Side-chain swaps in a minibinder against a Candidatus Aminicenantes glycosidase

The target was a glycosidase from Candidatus Aminicenantes, or possibly one domain of it: MINKKGVREKLHVVKLRITLKGKLVCLPEKVVLKPGDKIIWRWSGAQDYPFGLVIKSPYTPLTRHFYTTSLKPGVEKKIEANALKCAPAGHYHYLVAAYVDNRILVEDPEIIVRPPDKGGP

The starting design was an 88-residue minibinder: SKEELLEQIYTEIQLALKLLKAIIVESLDKEFDKIRKTKDKKAFKKFTKKEIKEIRKEDKKRGGRFSETIEEIVKFIKKLLKKLEKIK

Every structure and binding outcome here was computed, and none was measured in an experiment.

The site lay mostly on the target's strands, where F51, V54, F66, L95, A97 and Y99 formed a hydrophobic surface, bordered by loop residues such as P50, P58, H65 and L71. The binder laid helix 1 across this surface, with its L15 and L19 in the middle. Helix 3 ran over target H65, F66 and T68, and the binder's loops reached the edges. Each variant was made from the best design so far and compared with it.

We begin in helix 1 with E12→H, which raised the predicted affinity. The glutamate had simply rested against target L71. Histidine kept that contact, added target T68, and hydrogen-bonded to target T69, including its backbone. Nearby, binder Q8 gained a hydrogen bond to target K77, and binder E4 reached target P73. Histidine can donate a hydrogen bond where a charged glutamate cannot, which probably suited this target loop. The swap was carried forward.

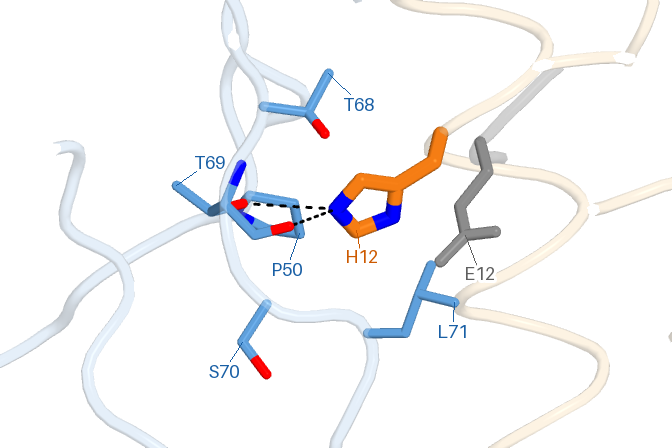
Binder E12→H, with the old side chain in gray, the new one in orange, and target P50, T68, T69, S70 and L71 in blue. Only one of the repeated predictions is pictured each time, with dashes for its possible hydrogen bonds; the text follows the consensus of the predictions, so the two can differ.

One position earlier, T11→I left the predicted affinity about the same. Threonine and isoleucine both lay against target P50 and Y99, and both branch close to the backbone, so the hydroxyl seemed dispensable. A few contacts elsewhere dropped away without evident cost. The binder kept T11.

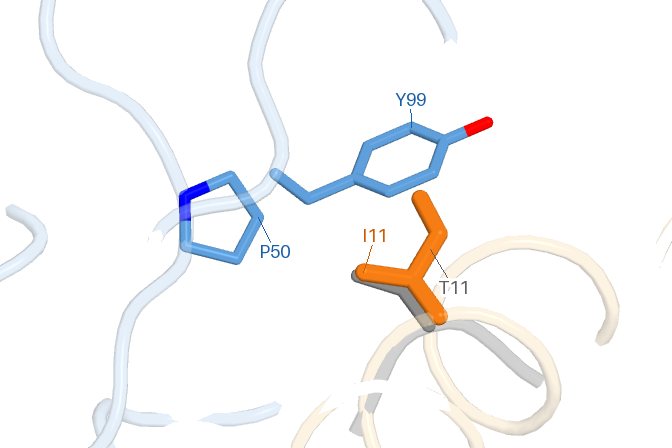
Binder T11→I beside target P50 and Y99.

In a binder loop, R65→M was neither favored nor disfavored by the calculation. Methionine leaned on target P58 as arginine had, which suggested that this contact did not need a positive charge. The swap was not adopted.

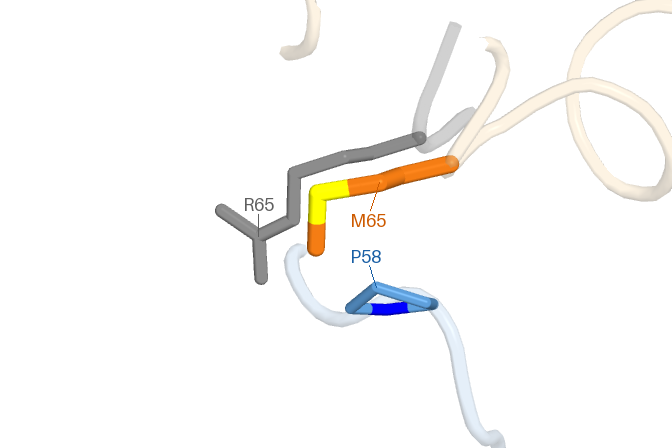
Binder R65→M next to target P58.

At the same position, R65→I also made no real difference to predicted affinity. The shorter isoleucine only grazed target P58, so even the packing at this edge apparently counted for little. Arginine stayed.

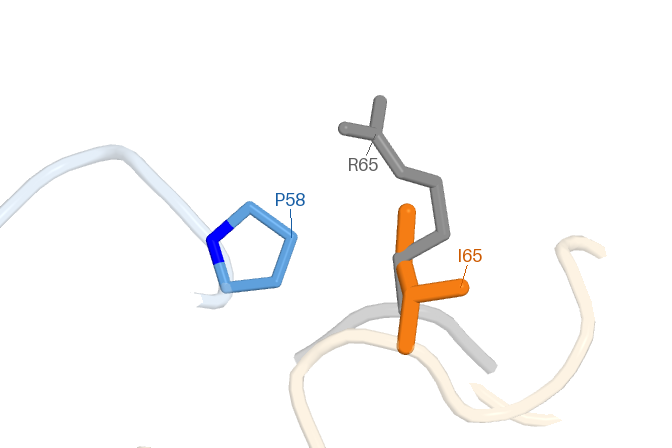
Binder R65→I next to target P58.

Over in helix 3, F76→Y was strongly favored by the calculation. Both rings sat against target F66 and T68, and the contact gained was elsewhere, between binder H12 and target P50. Tyrosine keeps the aromatic surface and adds a hydroxyl, which may suit a polar neighbor like target T68, but the contacts at this stage did not explain so large a gain. Y76 joined H12 in the best design so far.

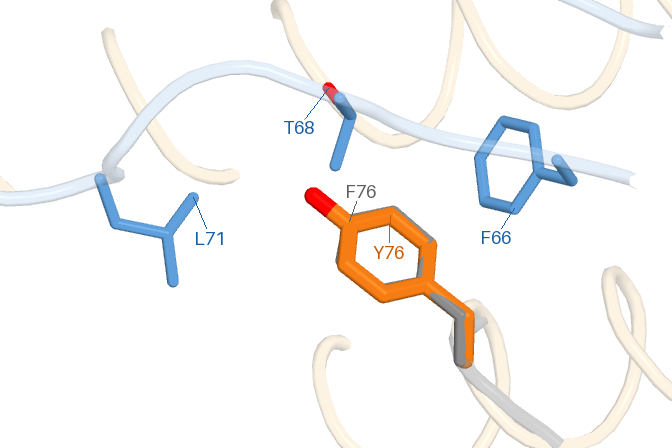
Binder F76→Y with target F66, T68 and L71.

Changing that residue again, Y76→V, made the predicted affinity much lower. Valine still met target F66 but no longer reached T68, and the start of helix 1 lost its contacts with target P73 and K77. The position seemed to need the reach of an aromatic ring, and tyrosine was retained.

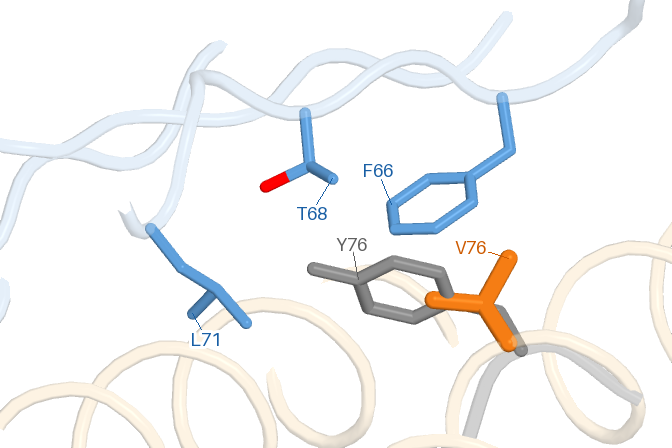
Binder Y76→V with target F66, T68 and L71.

Back in helix 1, A22→V was heavily disfavored by the calculation. Alanine had only brushed target L95. With valine, the binder could not be placed reliably on the target, so there were no new contacts to interpret. Crowding is one possible cause, and valine's weaker preference for helices is another. Alanine remained.

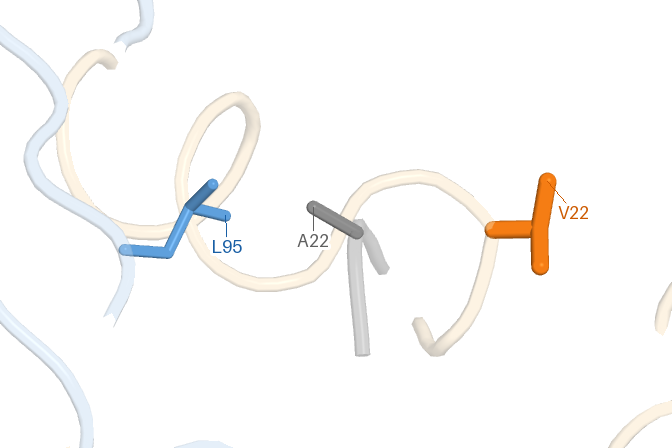
Binder A22→V near target L95, with the variant laid onto the earlier design's pose.

The paired swap D33→R/E72→D, in a loop and helix 3 respectively, gave a far lower predicted affinity. Binder D33 had scarcely met target N102, whereas E72 had lain against target R64 and H65 and hydrogen-bonded to H65 and to the backbone of target H65 and F66. The variant's modelled position was too uncertain to read. Aspartate, a carbon shorter than glutamate, might have fallen short of those partners, but the charge reversal at 33 could also have been responsible. Neither swap was kept.

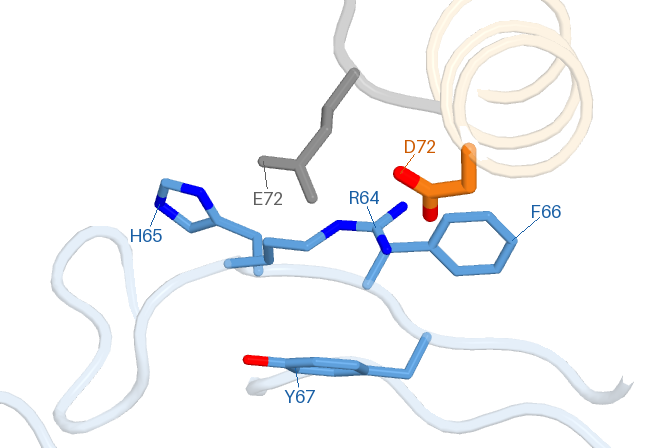
Binder E72→D near target R64, H65, F66 and Y67, with the variant superimposed on the earlier design's pose.

With I73→Y in helix 3, predicted affinity fell sharply. Isoleucine had nestled against target F66, and tyrosine reached V54 as well. However, binder A16 and L19 lost contact with target F66, and binder E72 lost its hydrogen bond to that residue's backbone. The larger ring probably disturbed a close fit that several neighbors shared. I73 stayed in place.

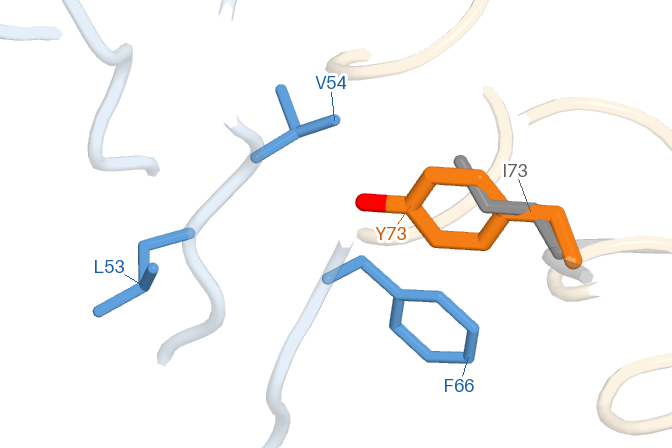
Binder I73→Y among target L53, V54 and F66.

In the middle of helix 1, L15→I lowered the predicted affinity. Leucine had touched target P50, F51, A97, A98, Y99 and I104, and isoleucine gave up A97, A98 and I104. The side chains are the same size but branch at different points, so shape was the likely cause in this setting. The variant was set aside.

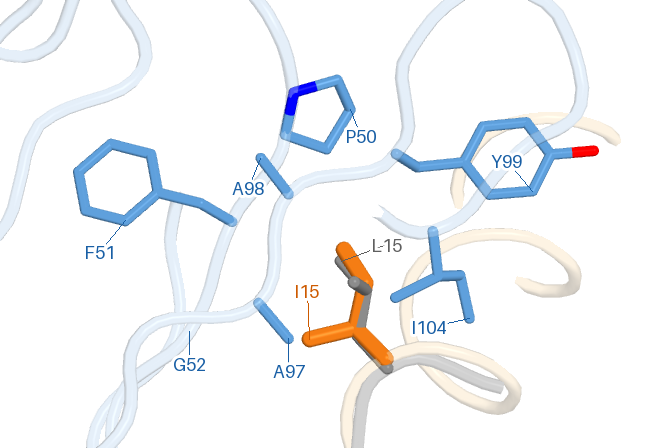
Binder L15→I surrounded by target P50, F51, A97, A98, Y99 and I104.

Nearer the start of that helix, the calculation strongly disfavored I9→W. Tryptophan, like isoleucine, made only glancing contact with target L71. Meanwhile binder H12 lost its hydrogen bond to the backbone of target T69, and binder E4 and Q8 lost their links to target P73 and K77. The bulky ring may have shifted this end of the helix, and it was not taken forward.

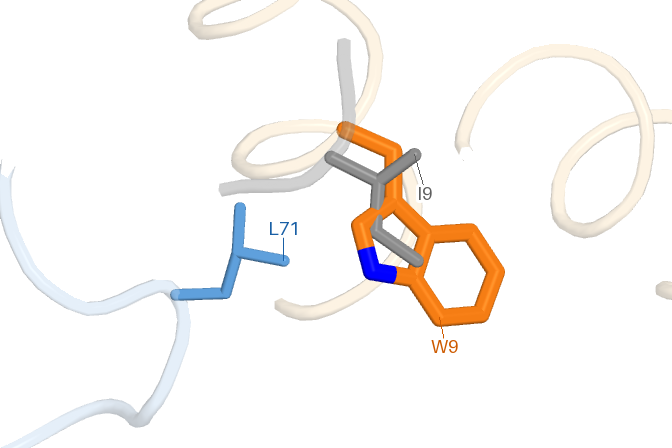
Binder I9→W beside target L71.

Returning to position 11, T11→F brought a large drop in predicted affinity. Phenylalanine met target P50 and Y99 just as threonine had. Binder I23 parted from target K56, but that had happened harmlessly with isoleucine at 11, so the contacts left the drop unexplained. Perhaps there was room for a compact side chain but not a ring. Threonine was kept.

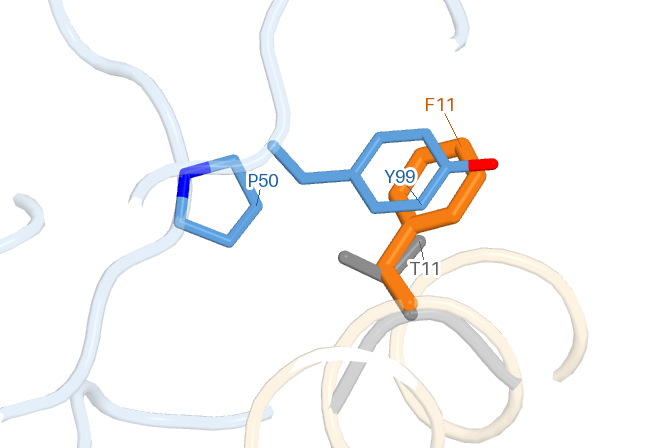
Binder T11→F beside target P50 and Y99.

The variant L15→I/R36→Y combined a helix 1 swap with a loop swap, and its predicted affinity was higher. This time I15 held on to target A97, along with P50, F51 and Y99. Binder R36 had hydrogen-bonded to target Y99, while Y36 found no lasting partner. Its loop neighbors did, with binder F32 settling on target R103 and L105, and binder I35 on target Y99. Since L15→I alone had been disfavored in the same design, R36→Y apparently made the difference, perhaps by rearranging the loop, though it was never tried by itself. Both swaps entered the best design so far.

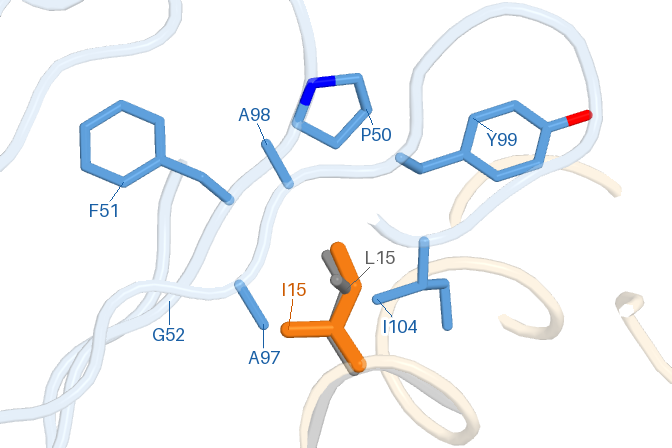
The L15→I swap of binder variant L15→I/R36→Y, with target P50, F51, A97, A98, Y99 and I104.

The reversal H12→E was strongly disfavored by the calculation. Glutamate still touched target L71 and formed a hydrogen bond to T68, but it lost histidine's contact with target P50 and its hydrogen bonding to target T69. Binder E4 and Q8 also let go of target P73 and K77. Histidine had now been preferred in both directions, which supported a role for its bonds to target T69, and it stayed.

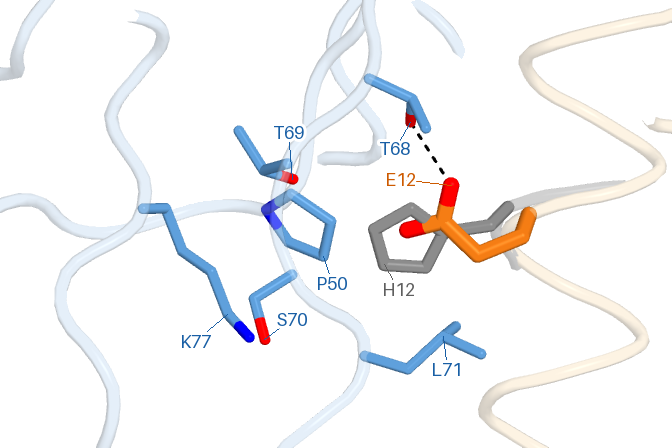
Binder H12→E with target P50, T68, T69, S70, L71 and K77.

Made together, T11→I/R65→I gave a lower predicted affinity. Locally little changed, as position 11 still lay against target P50 and Y99 and position 65 still skimmed target P58. Farther away, binder I15 lost target A97, and binder F32 lost target R103 and L105. Each swap had been neutral in an earlier design, so either their combination or the changed surroundings could have mattered. The pair was dropped.

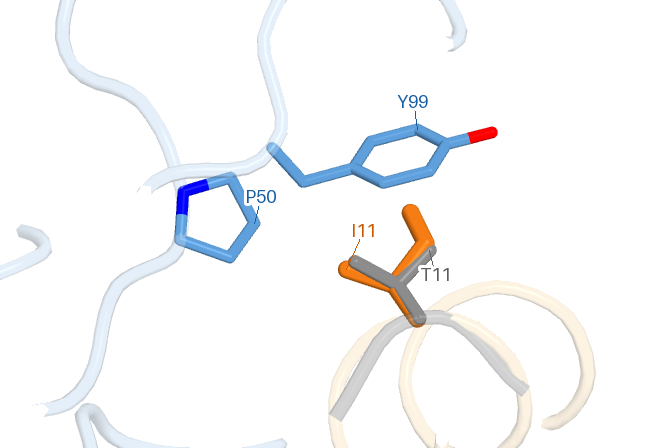
The T11→I swap of binder variant T11→I/R65→I, with target P50 and Y99.

Toward the end of helix 3, the charge reversal K83→E left predicted affinity essentially unchanged. Lysine had rested on target L71, while glutamate made no consistent contact with the target. That peripheral packing apparently contributed little, and the best design so far kept its lysine.

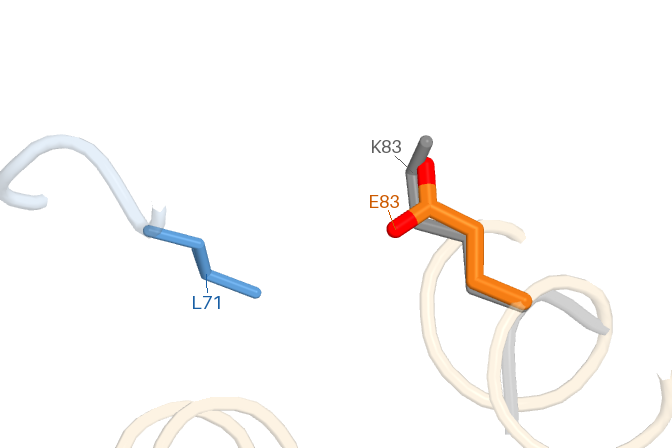
Binder K83→E near target L71.

In helix 1, Q8→M was disfavored by the calculation. Glutamine had touched target L71 and hydrogen-bonded to K77. Methionine spread over target P50, L71 and P73 but lost the hydrogen bond, and the binder's loop contacts from F32 to target R103 and L105 and from I35 to target Y99 disappeared. The added hydrophobic contact seemingly did not repay those losses, so Q8 remained.

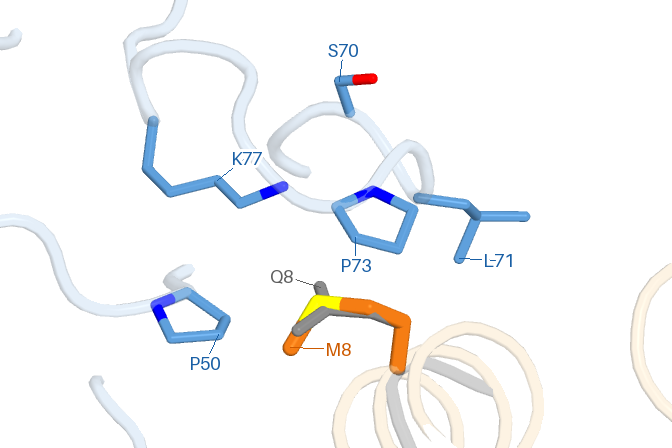
Binder Q8→M among target P50, S70, L71, P73 and K77.

For Q14→M/L80→D, in helices 1 and 3, predicted affinity was much lower. Methionine made fuller contact with target I104 than glutamine had, but aspartate hardly reached target L71, where leucine had been seated. Binder E4 and Q8 also came away from target P73, L71 and K77. Putting a charge beside the hydrophobic L71 was a plausible cause, although neither swap was tested alone. Neither was kept.

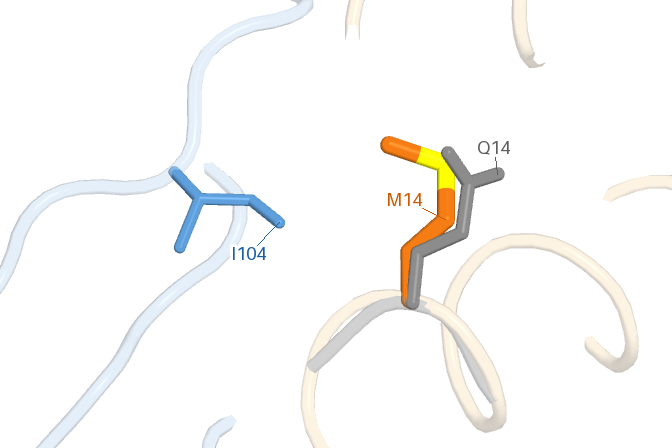
The Q14→M swap of binder variant Q14→M/L80→D, with target I104.

The best design overall therefore carried E12→H/L15→I/R36→Y/F76→Y. Its predicted affinity was far higher than that of the starting design, and its interface was modelled with confidence.

Its sequence was: SKEELLEQIYTHIQIALKLLKAIIVESLDKEFDKIYKTKDKKAFKKFTKKEIKEIRKEDKKRGGRFSETIEEIVKYIKKLLKKLEKIK

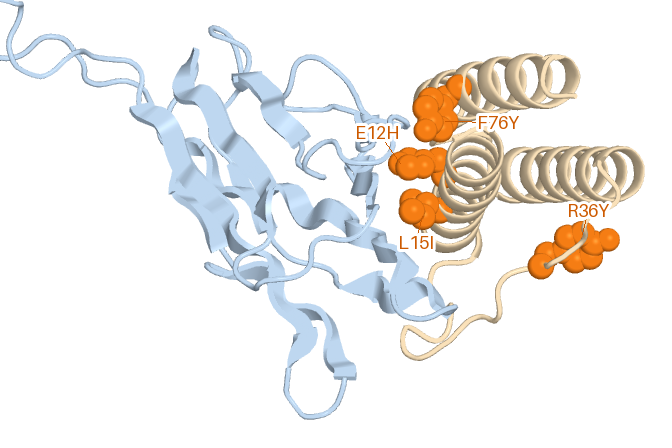
The whole final complex, with the target in pale blue, the binder in pale orange, and the side chains that differ from the start as orange spheres.

So what did this target want from a binder? The predictions favored a closely fitted hydrophobic center with hydrogen bonds around it. In that center, aliphatic side chains at binder positions 15, 19 and 23 covered target F51, V54, F66 and A97, and binder I73 met target F66 from helix 3. Positions 19 and 23 were never varied, so their importance was inferred from contacts alone. At 15, isoleucine was favored only in company with Y36, when the binder's F32 and I35 also engaged the target strands.

The clearest predicted preferences were for histidine at binder position 12, bonding to target T69, and tyrosine at 76, which spanned target F66 and T68 and in the final model also hydrogen-bonded to T68. Glutamine at 8, within reach of target K77, was preferred to methionine. Keeping glutamate at 72 for target H65 and leucine at 80 for target L71 also looked advisable, though that evidence came from paired swaps. Binder positions 65 and 83 tolerated the single swaps tried.

What the predictions advised against was added bulk at binder positions 9, 22 and 73, an aromatic ring at 11, and a small side chain at 76. A light contact did not necessarily mean there was room to grow, and a side chain that touched more of the target could still lower predicted affinity when other binder residues lost their hold.